The binder, a nanobody, covers a patch of helix and neighbouring strands on a SnoaL-like domain-containing protein from the Terrabacteria group. This surface mixes histidines, acidic residues and aliphatic side chains.

Target: MTLSYAAGHDLLDALVEARMRYDGDAFTALFAEEAQVSLDPFTAPLTGHNALRAYLLEAAEAERHYDLAVERHWVSGDTVLAAWHASWTRRTDESKVRQAGFLAAEVGGDGRIVRLRLWTVTREPLAG

Starting binder: EVQLVESGGGLVQPGGSLRLSCAASGFYFSWRSMSWVRQAPGKGLEWVSYISTGSANINYADSVKGRFTISRDNSKNTLYLQMNSLRAEDTASYYCARHWGADEELDVWGQGTLVTVSS

The two are predicted to dock like this:
């Protein structure tokens, strides 16, 4: 399957929207039933919709004022690539967390993500 | 081509109001965090206000809190600054600017719109 640049944008837009709203139905609908999501290269992937819903619930409990920005994207064959930035207030100590990262989303024949890989760098909280 | 175009500046009396607009093009506006920055005549740049992609984070410089309101309409690719209770010290060129990250450095600037607050 070869994705257009616009299809990559639309997939990312839907992914970002669902993630920022912690919308489990919208989020999991973007993924194949047994999709694998690697939050970093050293941790076992989340597998399947139940794990993804659990991830969003945990994120909602840990985060306040979550923002996600996409710097730009690329499409290579069946894979959408993006450079992105996130920030939020951590509920446990009210500190501002900042992340920057890269993602690769491999898309299957039915248009759903079969594998999502994230590489992230997290920055120590900054005053205001 | 990435562009930011401000409008809505002008002459206003102290205590008055103005609404600035910034039209964005050439990039996915809804994916980017934005700020307003101003420069008073003969002075350096002063950050005014920030808004994140989904408007979940909004911040103001102390000098404008309670008087200015930043907002965005992602469906119209437009950033706004509602300025109320204007003072002479608000006189400046106002720039719309895009962050390259979530809330860090500014990478694209508009040409500015002049706001003059004078009797």
């Amino acid at each position: 399957m070869t994705l257009s640049y616009a299809a990559g944008h639309d997939l990312l837009d839907a992914l970002v929207e669902a993630r920022m709203r912690y919308d489990g139905d919208a989020f999991t609908a973007l993924f194949a039933e047994e999709a694998q999501v690697s939050l970093d290269p050293f941790t076992a992937p989340l597998t399947g919709h139940n794990a993804l819903r659990a991830y969003l619930l945990e994120a909602a409990e840990a985060e306040r004022h979550y923002d996600l920005a996409v710097e730009r994207h690329w499409v290579s064959g069946d894979t959408v690539l993006a450079a992105w930035h996130a920030s939020w207030t951590r509920r446990t100590d009210e500190s501002k967390v900042r992340q920057a990262g890269f993602l690769a989303a491999e898309v299957g024949g039915d248009g759903r993500i079969v594998r999502l890989r994230l590489w992230t760098v997290t920055r120590e909280p900054l005053a205001g | 081509e990435v562009q930011l175009v401000e409008s809505g500046g002008g002459l206003v009396q102290p205590g008055g109001s103005l609404r600035l607009s910034c039209a964005a093009s050439g990039f996915y506006f809804s994916w980017r965090s934005m700020s307003w920055v101003r420069q008073a005549p003969g002075k350096g740049l002063e950050w005014v206000s920030y808004i994140s992609t989904g408007s979940a984070n909004i911040n103001y410089a102390d000098s404008v809190k309670g008087r200015f309101t930043i907002s965005r309409d992602n469906s119209k690719n437009t950033l706004y600054l509602q300025m109320n209770s204007l003072r002479a010290e608000d006189t400046a060129s106002y720039y719309c600017a895009r962050h390259w990250g979530a809330d860090e450095e500014l990478d694209v600037w508009g040409q500015g719109t002049l706001v003059t607050v004078s009797s």

Every structure and outcome here comes from comparing computed models of the interface, and none is measured. Each mutant is made from the running best, initially the starting binder, and judged against it. All mutations lie in the binder's recognition loops, CDR1, CDR2 and CDR3.

## Mutant 1

Binder Tyr28 in CDR1 rests against target His9 and His73, while binder Asp103 in CDR3 forms a salt bridge with target Arg98. What does p.Tyr28Ala + p.Asp103Tyr do?

Prediction: The calculation strongly disfavors it and finds no reliable binding arrangement. Losing the aromatic contact, the charge pair or both could be responsible.

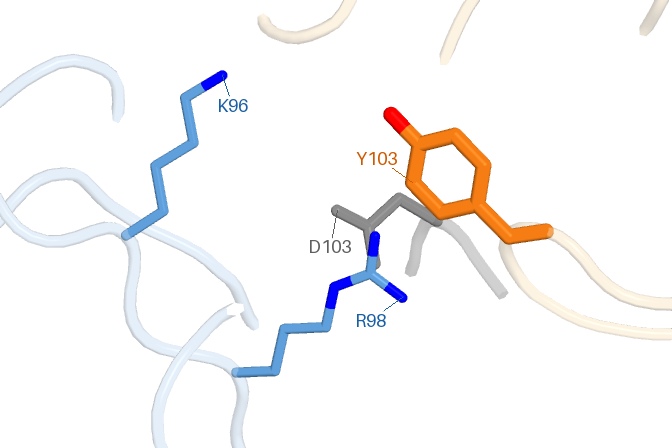
The p.Asp103Tyr site beside target Lys96 and Arg98, with the old side chain gray, the new one orange and target residues blue. Each close-up shows one of several predicted models, with close polar atoms joined by dashes; the description keeps to bonds found in a majority of the models.

## Mutant 2

In CDR2, binder Asn57 touches target His65 and hydrogen-bonds to target Asp67. How does p.Asn57Thr fare?

Prediction: It comes out far behind, with no clear placement on the target. Threonine is also polar, but its shorter, branched side chain probably cannot reach where the amide does.

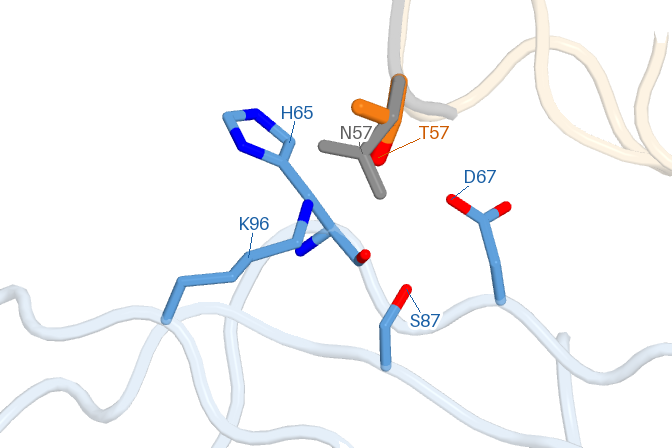
The p.Asn57Thr mutant overlaid on the earlier pose, near target His65 and Asp67.

## Mutant 3

Binder Tyr28 contacts target His9 and His73, and binder Asn57 contacts target His65 and Asp67. What follows from p.Tyr28Arg + p.Asn57Thr?

Prediction: This is a much poorer predicted binder, and its position is uncertain. The threonine alone causes a large setback, so little can be learned about the arginine.

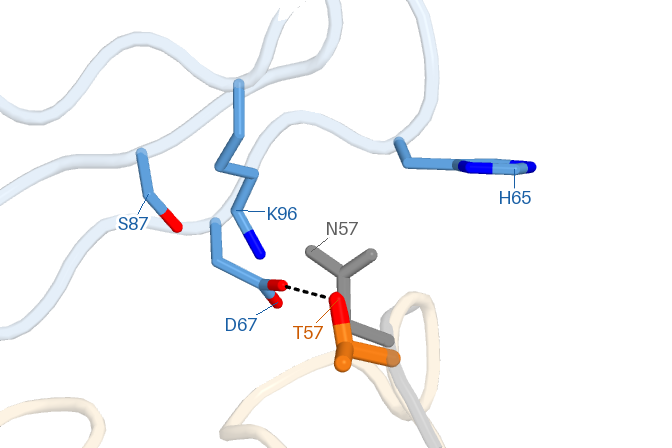
The p.Asn57Thr site with target His65, Asp67, Ser87 and Lys96.

## Mutant 4

Binder Ser30 in CDR1 grazes target Asp13, and binder Gly101 in CDR3 grazes target His85. What is the effect of p.Ser30Asp + p.Gly101Asn?

Prediction: The pair is expected to hurt badly, and no dependable complex emerges. The new carboxylate may repel target Asp13, or CDR3 may need glycine's small size and flexibility.

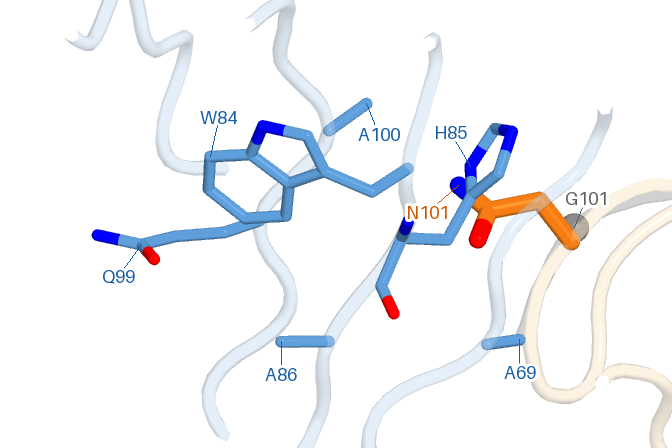
The p.Gly101Asn mutation overlaid on the earlier pose, near target Trp84, His85 and Ala86.

## Mutant 5

Binder Trp31 in CDR1 nestles among target His9, Leu12, Val70 and His73, hydrogen-bonding to target Asp13 and, backbone to backbone, to Val70. Binder Tyr28 touches the same histidines. How does p.Tyr28Gln + p.Trp31Asn compare?

Prediction: It is predicted to diminish binding sharply, leaving the docking unresolved. Small amides probably cannot replace the broad rings that span the target's helix and strand.

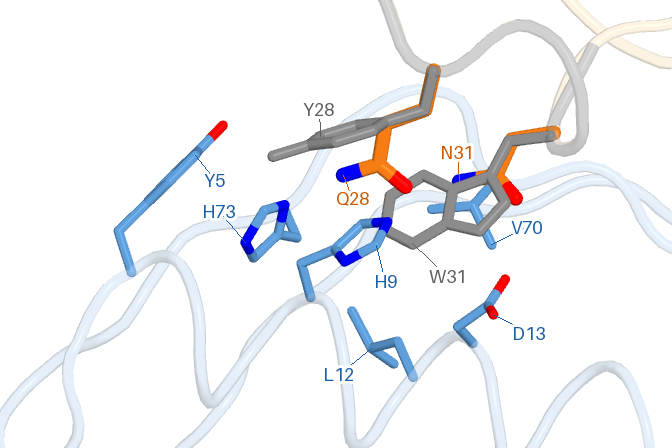
The p.Tyr28Gln + p.Trp31Asn mutant overlaid on the earlier pose, with target His9, Leu12, Val70 and His73.

## Mutant 6

Binder Arg32 in CDR1 lightly brushes target Val70 and Glu71, and binder Asp103 pairs with target Arg98. What happens with p.Arg32Asn + p.Asp103Thr?

Prediction: The mutant falls far behind and cannot be placed with confidence. Each mutation removes a charge near an opposite one on the target, so either could contribute.

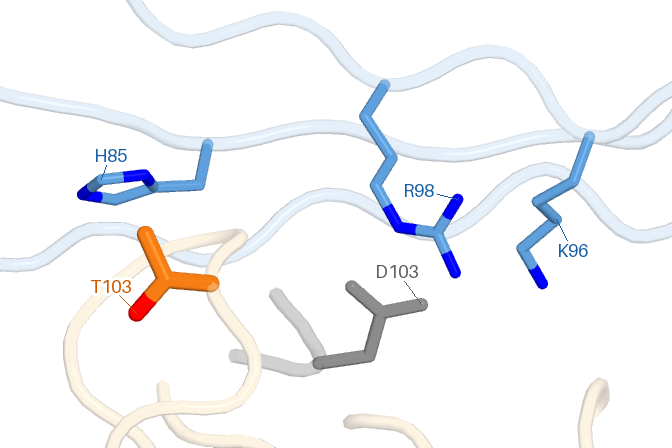
The p.Asp103Thr mutation overlaid on the earlier pose, near target His85, Lys96 and Arg98.

## Mutant 7

In CDR3, binder Trp100 lies against target His85, while binder Leu106 makes no lasting contact. What does p.Trp100Phe + p.Leu106Pro bring?

Prediction: It is heavily disfavored by the calculation, with no trustworthy pose. Proline may distort the loop's backbone, though the smaller ring cannot be ruled out as a cause.

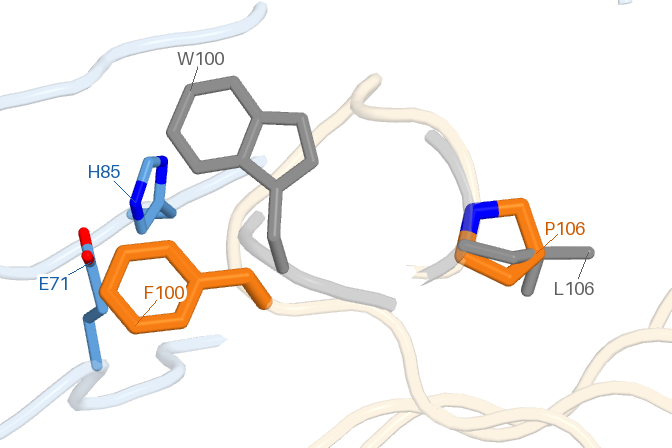
The p.Trp100Phe + p.Leu106Pro mutant overlaid on the earlier pose, with target Glu71 and His85.

## Mutant 8

Binder Ser52 in CDR2 only just reaches target Asp67, and binder Asp103 has its salt bridge to target Arg98. Where does p.Ser52Asn + p.Asp103Tyr land?

Prediction: It lands far behind, without a settled interface. Every mutant lacking binder Asp103 has fared badly, which suggests that its charge matters here, but each also carries another mutation.

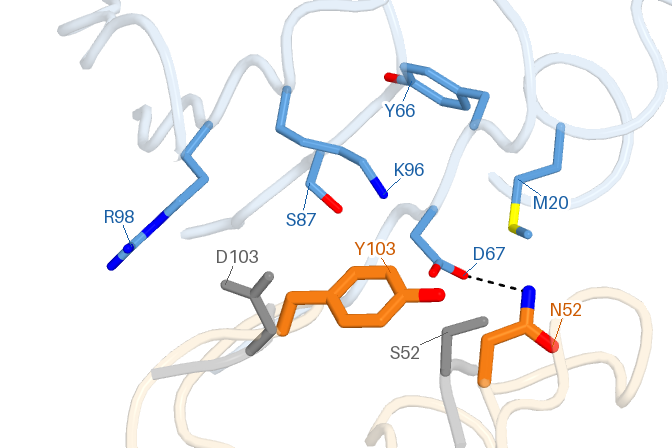
The p.Ser52Asn + p.Asp103Tyr sites with target Asp67, Lys96 and Arg98.

## Mutant 9

Binder Ser33 in CDR1 has no stable partner, binder Ser52 skims target Asp67, and binder Trp100 leans on target His85. What comes of p.Ser33Arg + p.Ser52Asp + p.Trp100Leu?

Prediction: The combination is favored by the calculation and becomes the running best. Binder Arg33 forms a salt bridge with target Asp67, lies against target Ala69 and hydrogen-bonds to target Ser87. Binder Asp52 sits against target Asp67 despite their like charges, and binder Leu100 brushes target Glu71.

Nearby, binder Thr53 gains hydrogen bonds to target Asp67 as binder Asn57 lets go of it, and binder Ala102 leaves target Ala86. The arginine plausibly helps by reaching the strand and offsetting the adjacent acids, but this mutant cannot apportion the credit.

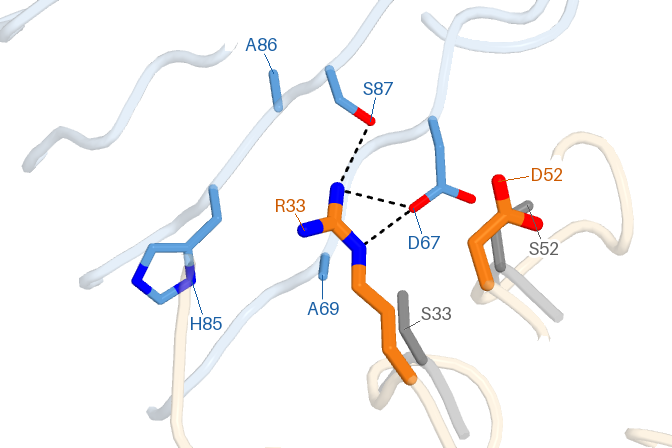
The p.Ser33Arg + p.Ser52Asp sites with target Asp67, Ala69 and Ser87.

## Mutant 10

Binder Trp31 spans helix and strand and hydrogen-bonds to target Asp13, while binder Arg33 engages target Asp67, Ala69 and Ser87. How does p.Trp31Tyr + p.Arg33Ser perform?

Prediction: It is a far poorer predicted binder, and its pose shifts. The tyrosine keeps the packing and backbone bond, but hydrogen-bonds to target His73 in place of Asp13. The serine scarcely reaches target Asp67, and binder Thr53 loses its hold on that residue.

New hydrogen bonds, from binder Ser30 to target His9 and Asp13 and from binder Arg32 to the target Val70 backbone, do not compensate. The lost contacts around target Asp67 are a likely cause, although either mutation could contribute.

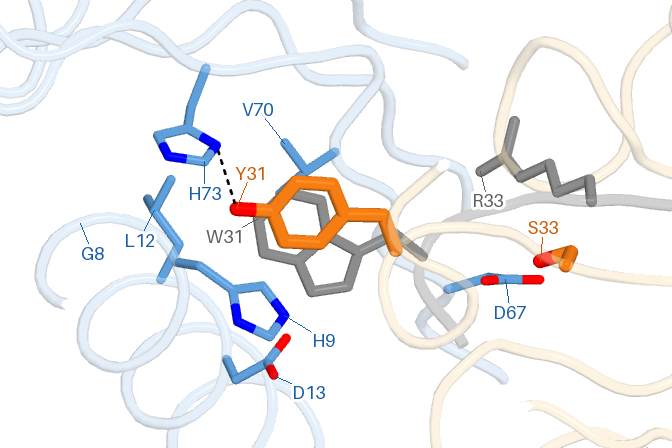
The p.Trp31Tyr + p.Arg33Ser sites with target His9, Asp13, Asp67 and His73.

## Mutant 11

In the running best, binder Arg32 rests on target Glu71 and hydrogen-bonds to its backbone. What does p.Arg32Lys change?

Prediction: It is predicted to boost binding and is carried forward. Binder Lys32 hydrogen-bonds to the backbone of both target Val70 and Glu71. Binder Trp31 adds packing against target Asp13, and binder Arg33 gains contact with target His85 and a bond to the target Asp67 backbone. With the charge unchanged, lysine's compact ammonium group probably fits these carbonyls better than arginine's broad guanidinium.

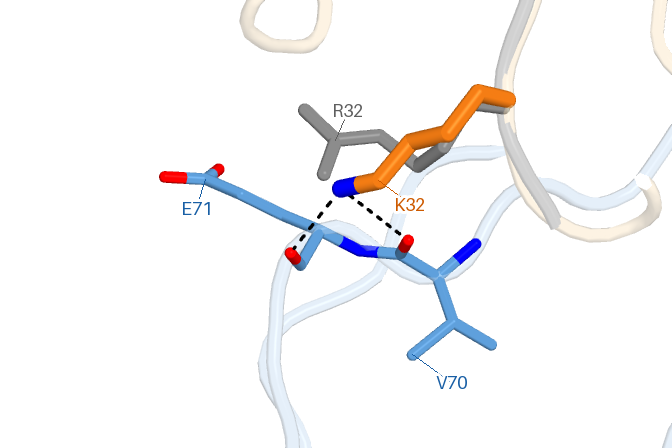
The p.Arg32Lys site with target Val70 and Glu71.

## Mutant 12

Binder Thr53 in CDR2 sits against target Asp67 and Ala69, hydrogen-bonding to that aspartate and the target Leu68 backbone. What is expected of p.Thr53Lys?

Prediction: It is expected to hurt greatly, and the model yields no convincing complex. Despite the nearby acid, a long lysine probably crowds a site suited to threonine's short, hydroxyl-bearing side chain.

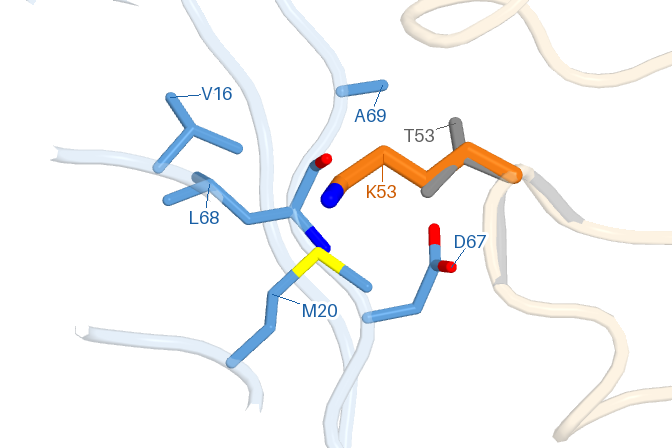
The p.Thr53Lys mutant overlaid on the earlier pose, near target Asp67, Leu68 and Ala69.

## Mutant 13

Binder Tyr28 still lies against target His9 and His73, and binder Leu106 has no persistent partner. How does p.Tyr28Arg + p.Leu106Phe turn out?

Prediction: It comes out ahead, and both mutations join the running best. Binder Arg28 trades the histidine contacts for a salt bridge with target Asp13, while binder Phe106 makes no lasting contact. Binder Arg33 loses its contacts with target His85 and the Asp67 backbone, and binder Thr53 loses its bond to target Leu68. The new charge pair may outweigh these losses, though phenylalanine could also help by shaping CDR3.

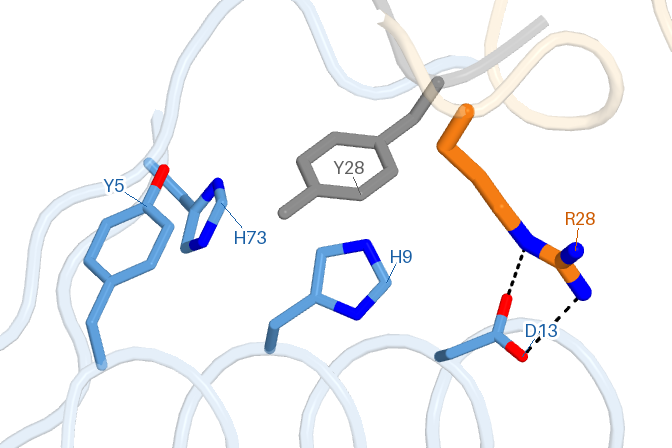
The p.Tyr28Arg site with target His9, Asp13 and His73.

## Mutant 14

Binder Arg33 pairs with target Asp67 and also contacts target Ala69 and Ser87. What does p.Arg33Ser do alone?

Prediction: The calculation disfavors it. Serine makes no steady contact, and although binder Thr53 regains its bond to target Leu68 and the binder Ala102 backbone bonds to target Arg98, the loss is not repaid. This isolates a contribution from the arginine, probably through its reach and charge.

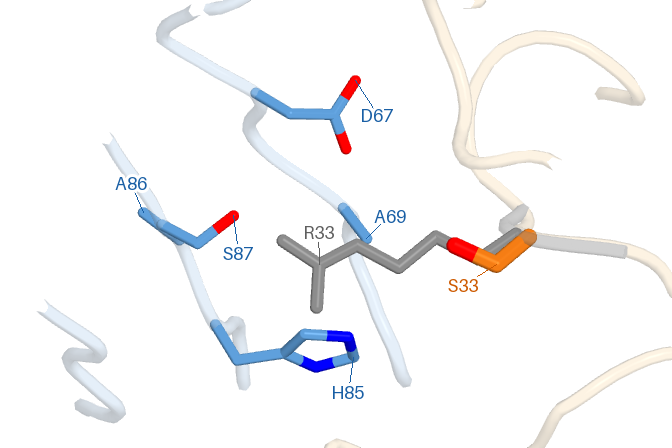
The p.Arg33Ser site with target Asp67, Ala69 and Ser87.

## Mutant 15

Binder Arg28 forms a salt bridge with target Asp13 on the helix. How does p.Arg28Lys compare?

Prediction: The two come out about level, and the running best keeps arginine. Lysine preserves the salt bridge and also lies against target Asp13, suggesting that either positive side chain can serve.

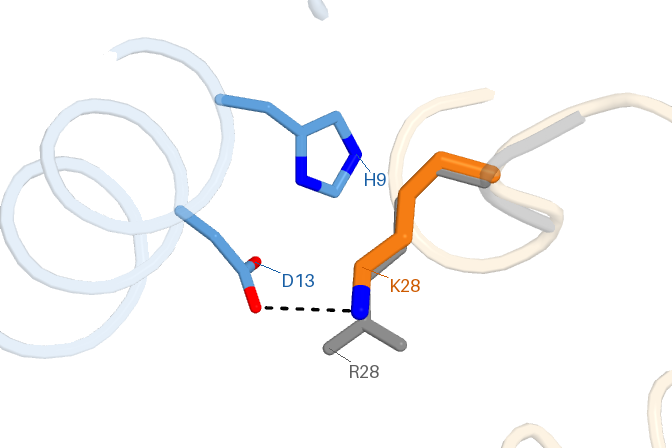
The p.Arg28Lys site with target His9 and Asp13.

## Mutant 16

Binder Asp52 presses against target Asp67, putting negative charges close together. What results from p.Asp52Asn?

Prediction: It is predicted to diminish binding severely, and no reliable pose remains. The contacts with the target do not explain this. One possibility is that the aspartate holds binder Arg33 or CDR2 in position in a way the neutral amide cannot.

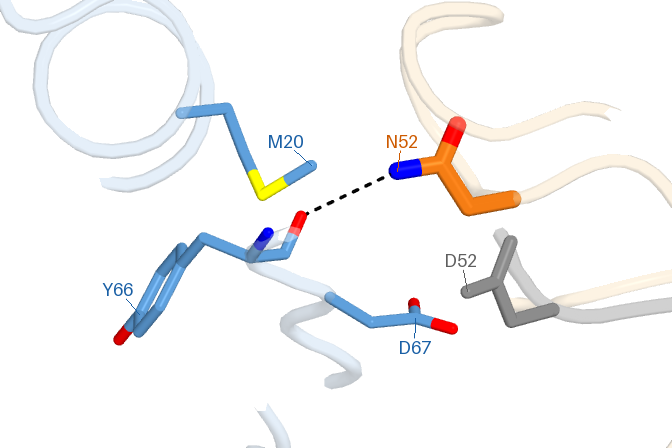
The p.Asp52Asn site with target Met20, Tyr66 and Asp67.

## What the predictions favor

The overall best is mutant 13, a far better predicted binder than the start, with a confidently modelled interface. It carries p.Tyr28Arg + p.Arg32Lys + p.Ser33Arg + p.Ser52Asp + p.Trp100Leu + p.Leu106Phe.

Final binder: EVQLVESGGGLVQPGGSLRLSCAASGFRFSWKRMSWVRQAPGKGLEWVSYIDTGSANINYADSVKGRFTISRDNSKNTLYLQMNSLRAEDTASYYCARHLGADEEFDVWGQGTLVTVSS

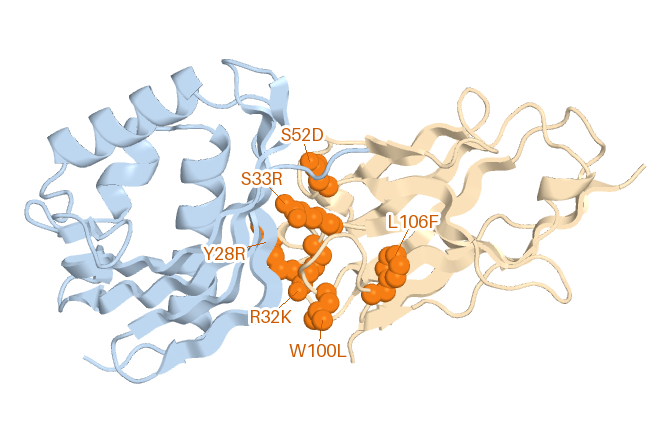
The whole final complex, with the target pale blue, the binder pale orange and side chains that differ from the start as orange spheres.

The predictions favor an interface carried mainly by CDR1 and CDR2. In CDR1, they favor well-placed positive charges: arginine or lysine at binder position 28 for target Asp13, lysine at 32 for the target Val70 and Glu71 backbone, and arginine at 33 for target Asp67. Binder Trp31 supplies a large ring between helix and strand, although it is never mutated alone.

In CDR2, they favor short polar side chains around target Asp67: binder Asp52, Thr53 and Asn57, the last of which ends up hydrogen-bonded to target Lys96 and the target His65 backbone. The binder Gly54 backbone also bonds to target Asp67, and binder Ala56 touches target His65. From CDR3, binder Leu100 rests on target Glu71.

The calculation argues against serine at binder position 33, asparagine at 52, lysine at 53 and threonine at 57. Less certainly, because they are tested only in combination, it also cautions against shrinking binder Trp31, replacing binder Gly101 or Asp103, and placing aspartate at 30 or proline at 106.